Client: I'd like to understand one patch of a bacterial toxin: a mostly helical surface, greasy in the middle with acidic residues towards one side, which an antibody's heavy and light variable domains cover together. The target is a type II toxin-antitoxin system RelE/ParE family toxin from Polynucleobacter.
Target sequence: MISKKLILLDFANRDADKIIKDTVCDYGLAASLKLIDELEKSLRRIGRYPKLGSLRIGQEISFDNLRSYALKKAPYIIFYLEHEEYIGVIRILHQKQDIPFWLENLG
Starting antibody, heavy and light chains: VH: QVQLVQSGAEVKKPGASVKVSCETSGYTFTSHLISWVRQAPGHGLEWMGWIKPSSGYTNYAQKLQGRVTMTTDTSTSTAYMELRSLRSDDTAVYYCARGRDGSVSLAYWGQGTLVTVSS VL: DIQMTQSPSSVSASVGDRVTITCRASQGIKSDLAWFQHKPGKAPKLLIYAASSLQSGVPSRFSGSGSGTDFTLTISSLQPEDFATYYCQQYWSPSFTFGQGTRLEIK

Folding the sequences together gives this model.
Amino acid sequence: MISKKLILLDFANRDADKIIKDTVCDYGLAASLKLIDELEKSLRRIGRYPKLGSLRIGQEISFDNLRSYALKKAPYIIFYLEHEEYIGVIRILHQKQDIPFWLENLG
Amino acid sequence: QVQLVQSGAEVKKPGASVKVSCETSGYTFTSHLISWVRQAPGHGLEWMGWIKPSSGYTNYAQKLQGRVTMTTDTSTSTAYMELRSLRSDDTAVYYCARGRDGSVSLAYWGQGTLVTVSS
Amino acid sequence: DIQMTQSPSSVSASVGDRVTITCRASQGIKSDLAWFQHKPGKAPKLLIYAASSLQSGVPSRFSGSGSGTDFTLTISSLQPEDFATYYCQQYWSPSFTFGQGTRLEIK
Repeated sequence: MISKKLILLDFANRDADKIIKDTVCDYGLAASLKLIDELEKSLRRIGRYPKLGSLRIGQEISFDNLRSYALKKAPYIIFYLEHEEYIGVIRILHQKQDIPFWLENLG
Repeated sequence: QVQLVQSGAEVKKPGASVKVSCETSGYTFTSHLISWVRQAPGHGLEWMGWIKPSSGYTNYAQKLQGRVTMTTDTSTSTAYMELRSLRSDDTAVYYCARGRDGSVSLAYWGQGTLVTVSS
Repeated sequence: DIQMTQSPSSVSASVGDRVTITCRASQGIKSDLAWFQHKPGKAPKLLIYAASSLQSGVPSRFSGSGSGTDFTLTISSLQPEDFATYYCQQYWSPSFTFGQGTRLEIK
């Protein structure tokens, strides 16, 4: 089975950069490298199995086809949409953030 | 049996470039950063930068920014460091190093490569 | 960049002496500090990582302590083979930095 191409959109890239930067500031380089590895692993898995992410949050906020994938070793959730030719990651948010608010601020 | 084996000594003129190789074995090449460290005669150890082989992402020492490029070739498990616009004070022994498993503390070192810059 | 300042710059001691070398970071690095031994013509050798953890194969006469900004390397009973230059190095920040070194001379 071939992985579908996965693209981090503008807001998701900014989310990842902030998460990495905050982790370095609070916990140092070694912790941020472990987090980066966990993110990369999760993104590869989404690319291989796009339907693994739950539709539940999308249904709760009336965001059609929105899937969510929670990281196993960090309190972050990847939000993405599966398109015909690619997967678009739209946000990466902490599980305690106001998720409906941050998903409403997409351009 | 992690091993890092570096290319041989080089003699260069000011203004030239040098590219030092670091061939690794005994572990999964993309699982750890590769750092480059140098020591000029009569001076202490100086960290030059590191590269994350899985992504190609690099971080360089501020004083070397713009003159150094670090790359990898995952098919040969080899890291490279290129230093351009060489000056006589770039004369040093250059080392590659890899961190401990699960860490970035530099436990494994190449044998060193002497680069001499003279007219 | 985080500056690492070692003290003293050199020390002369006899076999059997207890030798202490200190390292101060310009900002907090928690315990992300390593100590290296470096002899002419050889690659640096990792002695201590995580401020106080002894690297495999290193004699137990070497010990490290400290956290935050102030760190110490101790050699409890100096041996003739301990003649070398010693460096501390922080790896908390993405930009690693070494101390200037402490040269240990045997009387």

Consultant: Residues are numbered sequentially along each chain as shown. The structures and the effects of every edit are calculated from models of the interface, not measured at the bench, so whether any of these designs really binds is unknown.

The covered target surface runs from Ile20 to Glu40, with a short loop at Gly28. At its greasy centre, target Leu29 meets heavy Trp50 and light Trp92, Pro94 and Phe96, while target Leu33 meets heavy Leu33 and Lys52. Heavy Lys52 also forms a salt bridge with target Asp37. At the other edge, light Trp92 covers target Asp26, Tyr27 and Gly28, and its backbone hydrogen-bonds to the backbone of Leu29. The side chain of light Lys30 hydrogen-bonds to the backbone of Asp26.

Client: Start with the third light-chain loop, CDR-L3. What does light Pro94Ala do?

Consultant: It is predicted to leave binding about the same, so the working design keeps Pro94. The proline rests against target Val24 and Leu29; the smaller alanine only grazes them. Heavy Ser54 and Ser55 pick up hydrogen bonds to target Glu40 in this model, while light Lys30 loses its bond to Asp26. These shifts may offset one another.

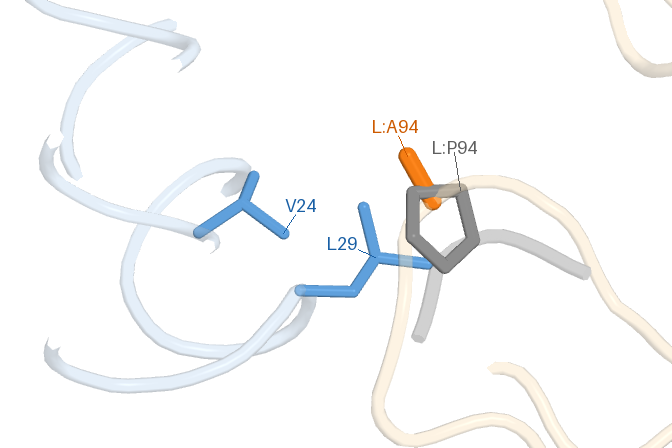
Light Pro94Ala beside target Val24 and Leu29, with the old side chain in gray, the new one in orange and target residues in blue. The close-ups each come from a single predicted structure, whose polar contacts are dashed; the text counts only contacts that most of the models share.

Client: Next, heavy Trp50Leu, in CDR-H2?

Consultant: This edit is predicted to impair binding severely, and Trp50 stays. Tryptophan lies against target Leu29, whereas the leucine variant gives no interface that can be modelled with confidence. Leucine is still hydrophobic, so the likely problem is the loss of a large aromatic surface.

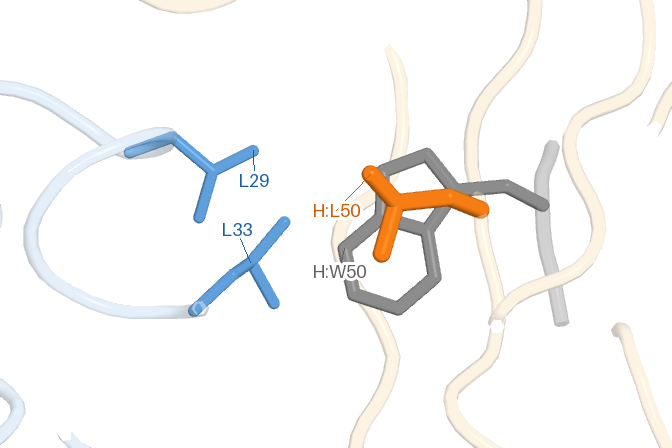
Heavy Trp50Leu near target Leu29 and Leu33.

Client: What about a pair, heavy Val104Leu/light Tyr91His, in the third loops of the two chains?

Consultant: The pair is predicted to improve binding, and both edits enter the working design. Heavy Val104 has only slight contact with target Leu29 and Leu33; Leu104 fits against both and adds Ala30. Light residue 91 touches Leu29 lightly before and after. The longer hydrophobic side chain at heavy 104 probably helps, but this pair alone cannot divide the credit. Heavy Lys52 also reaches target Ile36 now, while the light Lys30 hydrogen bond is absent.

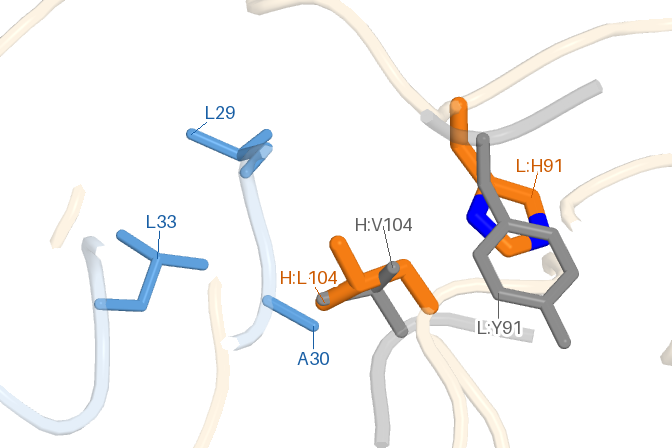
Heavy Val104Leu and light Tyr91His near target Leu29, Ala30 and Leu33.

Client: Now heavy Ser55Asn/light Ser93Pro, one edit in CDR-H2 and one in CDR-L3?

Consultant: Binding is expected to be hurt badly, so both serines remain. Each had only a light touch on the target, heavy Ser55 at Glu40 and light Ser93 at Leu29, and the variant has no reliable modelled interface. Lost contacts don't explain so large a drop. Proline's rigidity may disturb the light loop, but the effect of either edit alone is unresolved.

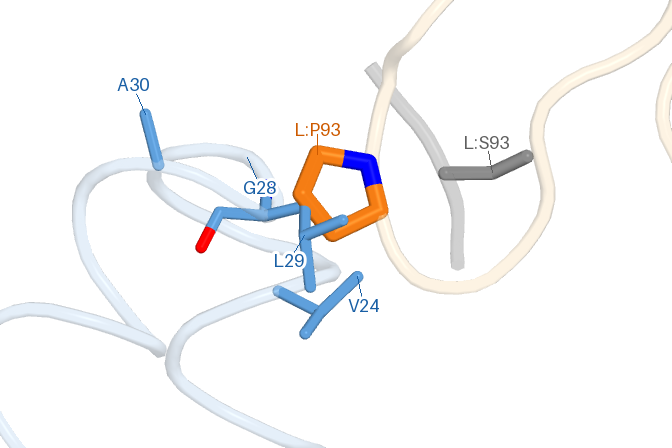
Light Ser93Pro, laid onto the earlier design's pose, near target Val24, Gly28, Leu29 and Ala30.

Client: And heavy Lys52Trp/light Pro94Thr?

Consultant: Together they are predicted to impair binding, and neither is kept. Heavy Lys52 sits along target Leu33 and Ile36 and pairs with Asp37; Trp52 finds no lasting contact. Light Thr94 grazes Val24 and Leu29, where Pro94 rests more firmly on Val24. One likely factor is that tryptophan carries no positive charge to answer Asp37, though the threonine may contribute too.

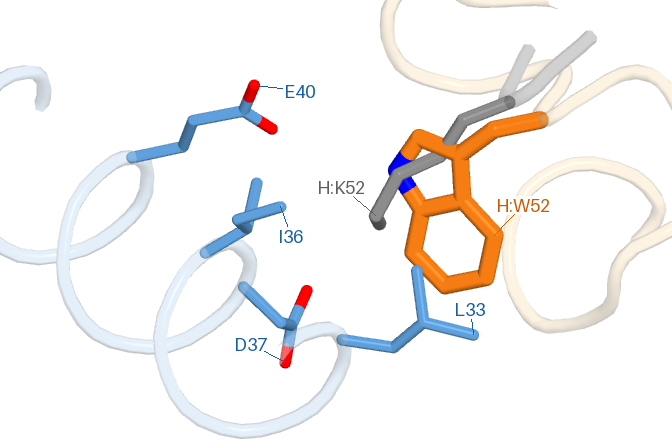
Heavy Lys52Trp near target Leu33, Ile36, Asp37 and Glu40.

Client: How does heavy Ser54Ala/Leu104Ile fare?

Consultant: This variant is expected to hurt binding, so Ser54 and Leu104 stay. Ser54 hydrogen-bonds to target Glu40 in the working design, and alanine, with no polar group on its side chain, loses that contact. Ile104 still covers Leu29, Ala30 and Leu33, and heavy Lys52 gains a salt bridge with Glu40. The missing hydrogen bond is a plausible cause, but the different shape of isoleucine could matter as well.

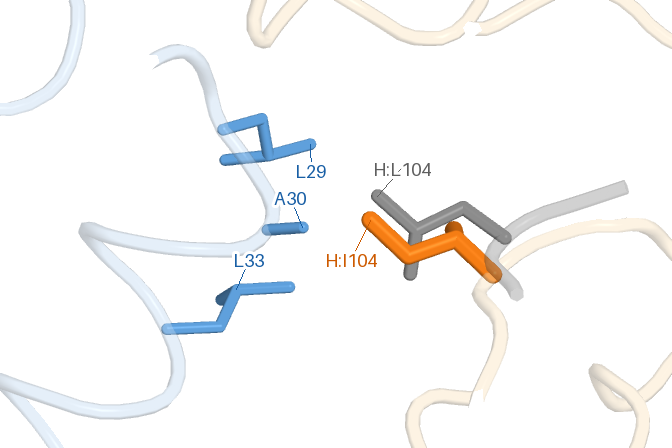
Heavy Leu104Ile near target Leu29, Ala30 and Leu33.

Client: Back to CDR-L3: light Phe96Trp?

Consultant: Binding is predicted to improve, and Trp96 joins the working design. Both side chains lie against target Leu29, so the contact partner doesn't change. As this is a single edit, the gain belongs to it; tryptophan's larger aromatic surface probably suits this greasy spot better.

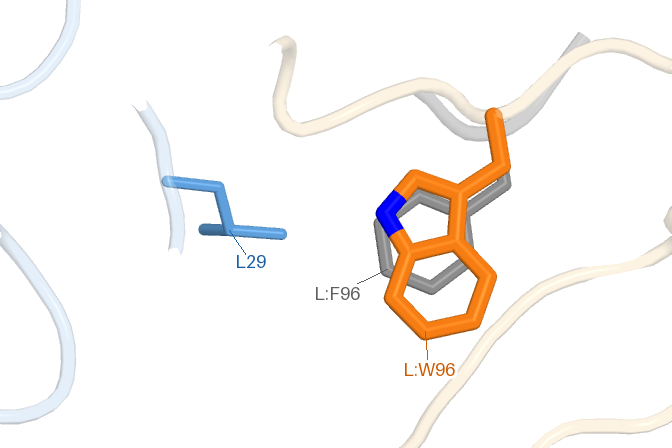
Light Phe96Trp near target Leu29.

Client: Would heavy Ser55Tyr make a difference?

Consultant: Hardly any: predicted binding is about level, and Ser55 is retained. Serine just grazes target Glu40, while tyrosine settles against both Ile36 and Glu40. Heavy Lys52, however, gives up its contact with Leu33. The new contact may simply be paid for by the lost one.

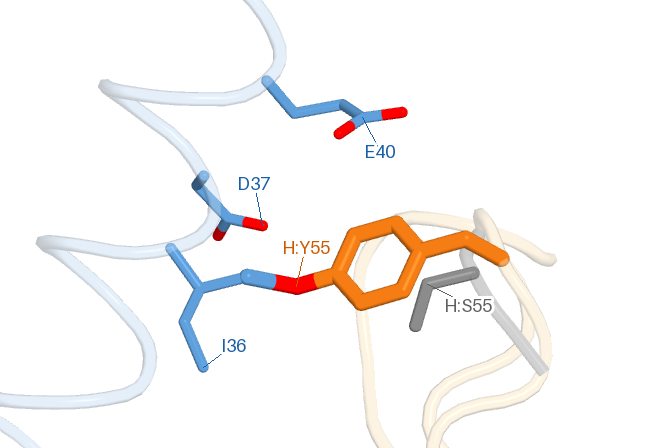
Heavy Ser55Tyr near target Ile36, Asp37 and Glu40.

Client: Consider heavy Leu33Trp/Leu104Tyr, which changes CDR-H1 and CDR-H3 together.

Consultant: That variant is predicted to impair binding severely, and both leucines stay. Heavy Leu33 touches target Leu33, and heavy Leu104 covers Leu29, Ala30 and Leu33. With the two aromatic replacements, no dependable interface can be modelled. Their bulk may be too much for this part of the surface, but which one does the damage is unclear.

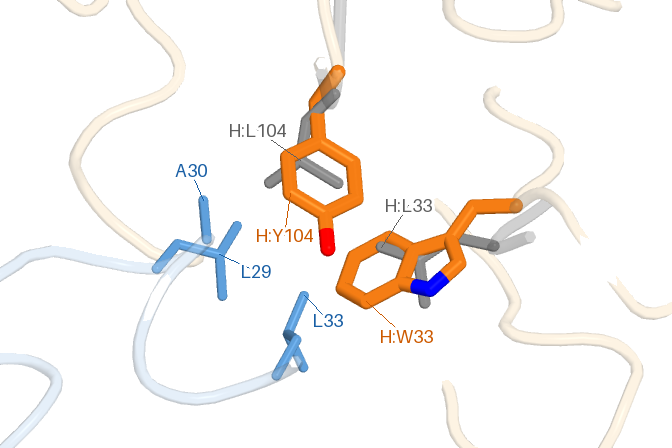
Heavy Leu33Trp and Leu104Tyr near target Leu29, Ala30 and Leu33.

Client: And heavy Leu104Val/light Trp96Phe?

Consultant: A large loss of binding is predicted, so Leu104 and Trp96 hold their places. Val104 only brushes target Leu33, where Leu104 covered three residues. Phe96 still meets Leu29, but heavy Trp50 loses its own contact there. Trimming two hydrophobic side chains at once probably weakens the centre, though their shares can't be separated here.

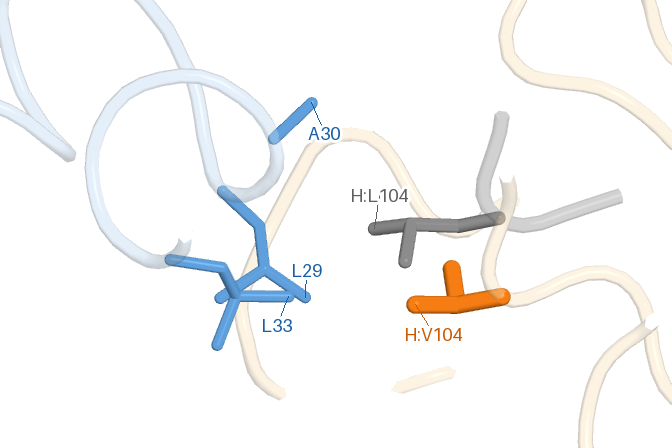
Heavy Leu104Val near target Leu29, Ala30 and Leu33.

Client: What if heavy Leu33 is changed alone, as Leu33Val?

Consultant: Binding is predicted to be essentially unchanged, and Leu33 is kept. The shorter valine makes only light contact with target Leu33, where leucine sits firmly. Evidently a small hydrophobic side chain is enough here, as far as the model can tell.

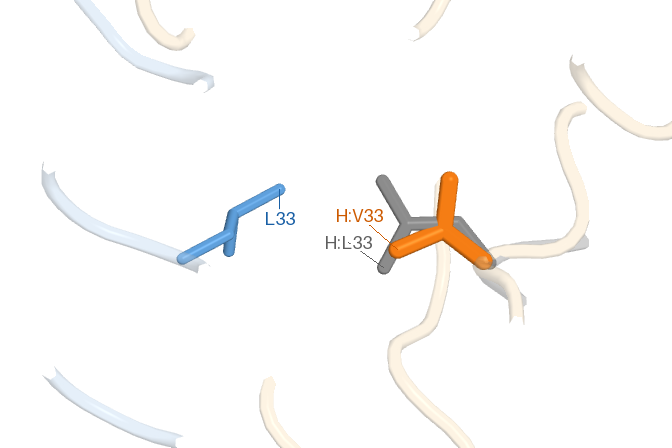
Heavy Leu33Val near target Leu33.

Client: And heavy Leu33Met/Tyr57Phe?

Consultant: The pair is expected to hurt binding, and the working design doesn't change. Met33 keeps the contact with target Leu33. Heavy Tyr57, in CDR-H2, rests on target Ile36, while Phe57 has no lasting contact. That lost contact may explain the decline, but the methionine can't be cleared of blame.

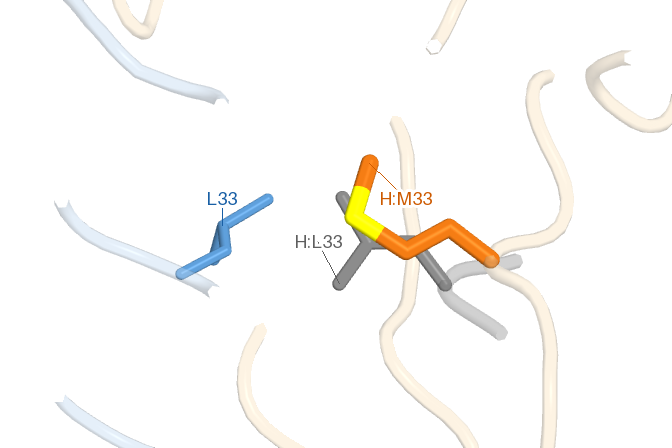
Heavy Leu33Met near target Leu33.

Client: Does a positive charge work at the edge, as heavy Ser55Arg?

Consultant: It is predicted to make no real difference, so serine stays. Arg55 does lie against target Glu40 and form a salt bridge with it, where Ser55 had only a slight touch. The contacts alone don't explain why this brings no predicted gain.

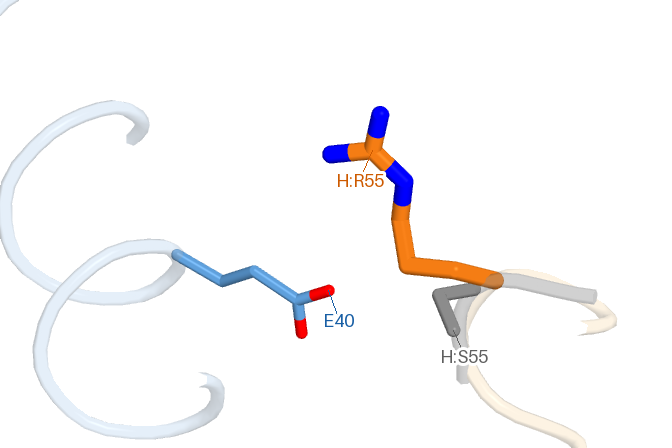
Heavy Ser55Arg near target Glu40.

Client: Then light His91Ser, at a position edited earlier?

Consultant: Predicted binding holds steady, and His91 remains. Histidine and serine both touch target Leu29 only lightly, so the side chain probably matters little here. That makes heavy Leu104 the likelier source of the earlier pair's gain, without proving it.

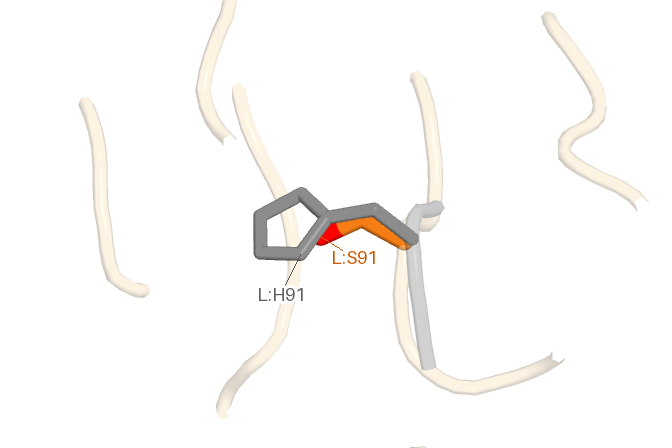
Light His91Ser, with no target residue close enough to be drawn.

Client: How about polar side chains in the heavy chain, as Leu33Gln/Trp50Asn?

Consultant: Binding is predicted to suffer severely, and neither edit is carried forward. Heavy Leu33 and Trp50 meet target Leu33 and Leu29; with glutamine and asparagine the interface can't be modelled reliably. Polar groups are probably a poor match for these leucines. The Trp50 change may well be enough by itself, since Trp50Leu alone also fails in the predictions.

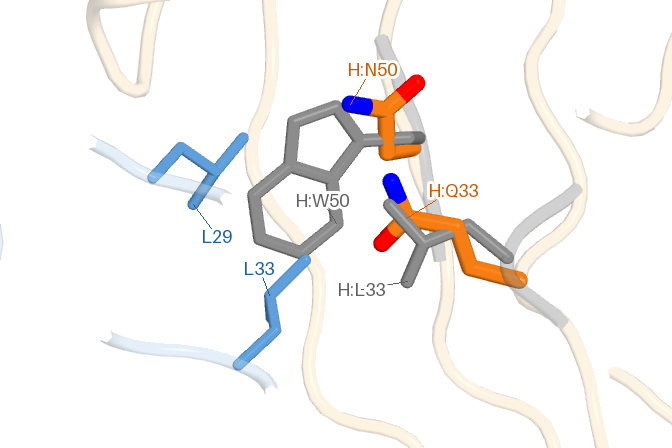
Heavy Leu33Gln and Trp50Asn, laid onto the earlier design's pose, near target Leu29 and Leu33.

Client: Next, heavy Lys52Arg/light Pro94Phe?

Consultant: The pair is predicted to improve binding, and both edits join the working design. Heavy Lys52 contacts Leu33 and Ile36 and pairs with Asp37; Arg52 gives up the greasy contacts but forms salt bridges with both Asp37 and Glu40. Light Pro94 touches only Val24, whereas Phe94 spreads over Ile20, Lys21, Val24 and Leu29. Both the added charge pairing and the larger hydrophobic surface plausibly help, in unknown proportion.

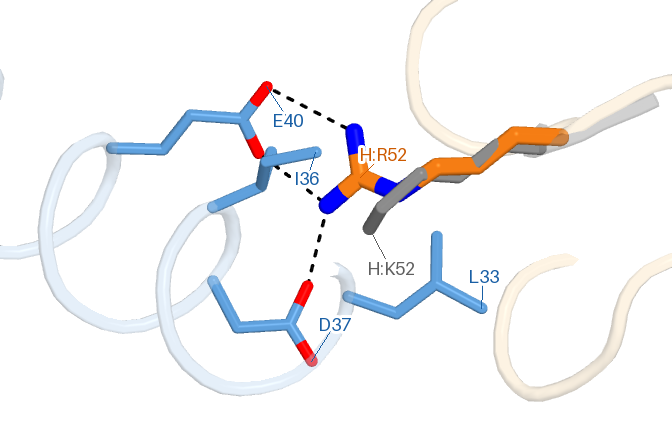
Heavy Lys52Arg near target Leu33, Ile36, Asp37 and Glu40.

Client: With those in place, what does heavy Arg52Ser/light Ser93His do?

Consultant: It is expected to hurt binding, so Arg52 and Ser93 stay. Serine has no charge and loses the salt bridges to target Asp37 and Glu40. His93 gains a firmer contact with Val24, which evidently doesn't make up the difference. The lost charge is the likelier cause, though the histidine isn't tested alone.

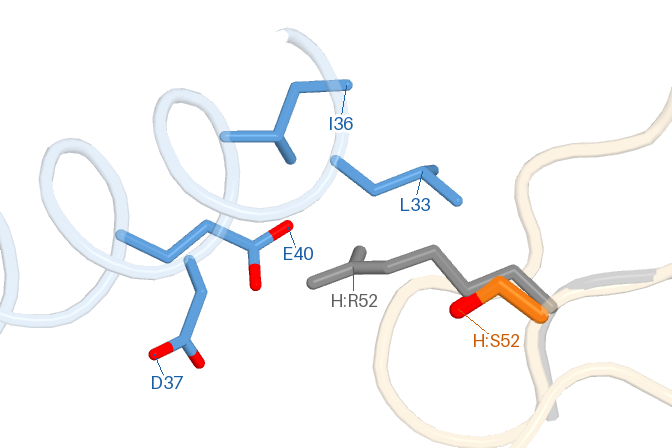
Heavy Arg52Ser near target Leu33, Ile36, Asp37 and Glu40.

Client: And heavy Leu104Met/light Trp92Asn?

Consultant: Severe impairment is predicted, and both original residues are kept. Light Trp92 covers Asp26, Tyr27 and Gly28 and has its backbone bond to Leu29; heavy Leu104 covers Leu29, Ala30 and Leu33. The variant yields no trustworthy interface. Replacing a broad aromatic with small, polar asparagine is a likely cause, but methionine's part is unknown.

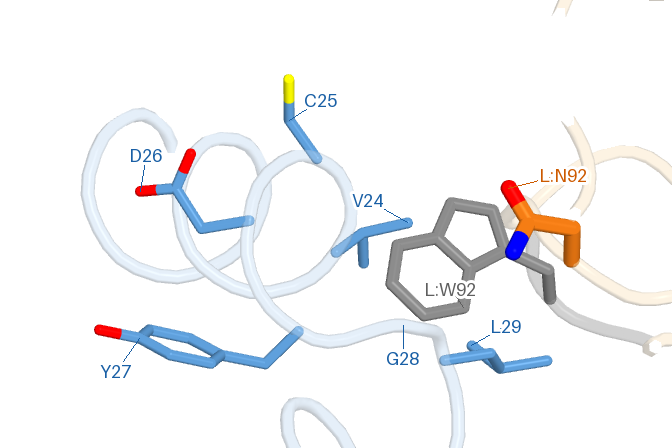
Light Trp92Asn near target Val24, Cys25, Asp26, Tyr27, Gly28 and Leu29.

Client: So where does the working design end up?

Consultant: The best design overall is the one with heavy Lys52Arg and Val104Leu and light Tyr91His, Pro94Phe and Trp96 in place of Phe96. It is predicted to bind far better than the starting antibody, and its interface is modelled with confidence.
Final antibody, heavy and light chains: VH: QVQLVQSGAEVKKPGASVKVSCETSGYTFTSHLISWVRQAPGHGLEWMGWIRPSSGYTNYAQKLQGRVTMTTDTSTSTAYMELRSLRSDDTAVYYCARGRDGSLSLAYWGQGTLVTVSS VL: DIQMTQSPSSVSASVGDRVTITCRASQGIKSDLAWFQHKPGKAPKLLIYAASSLQSGVPSRFSGSGSGTDFTLTISSLQPEDFATYYCQQHWSFSWTFGQGTRLEIK

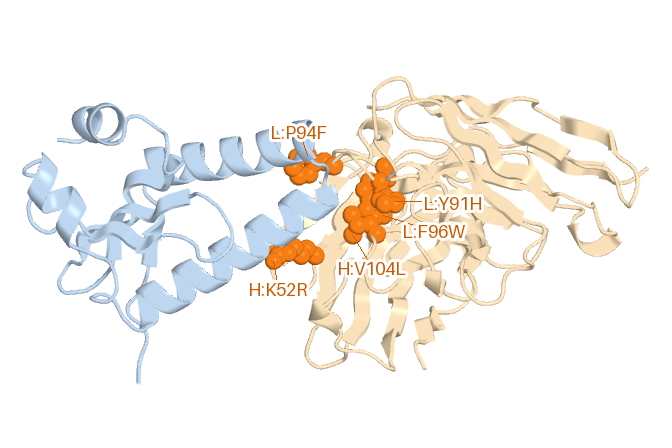
The whole final complex, with the target in pale blue, the antibody in pale orange and the side chains that differ from the start as orange spheres.

Client: What, then, does this target want from a binder?

Consultant: The predictions favor a broad hydrophobic centre with positive charge beside it. Around target Leu29, they favor large aromatics: heavy Trp50, which even leucine can't replace, and light Trp96, which outdoes phenylalanine. Light Trp92 probably belongs with them, though it is tested only in a pair.

Heavy 104 seems to want leucine, over Leu29, Ala30 and Leu33. Valine, isoleucine, tyrosine and methionine all appear in variants that do worse, but always with a second edit. Heavy 33 needs only a modest hydrophobic side chain, since valine serves about as well as leucine.

Heavy 52 favors a positive charge facing Asp37 and Glu40. Arginine appears in a better pair, tryptophan and serine in worse ones. Light 94 tolerates alanine, while phenylalanine, which reaches Ile20, Lys21, Val24 and Leu29, comes with a predicted gain shared with Arg52.

Heavy 55 and light 91 look forgiving: tyrosine or arginine at the first and serine at the second change little. New contacts at the edge are therefore no guarantee of stronger predicted binding.

What to avoid is shrinking Trp50, putting polar side chains against the central leucines, or removing the charge at heavy 52. Be cautious, too, with heavy Ser54 and Tyr57 and light Ser93, whose edits appear only in pairs that are predicted to do worse.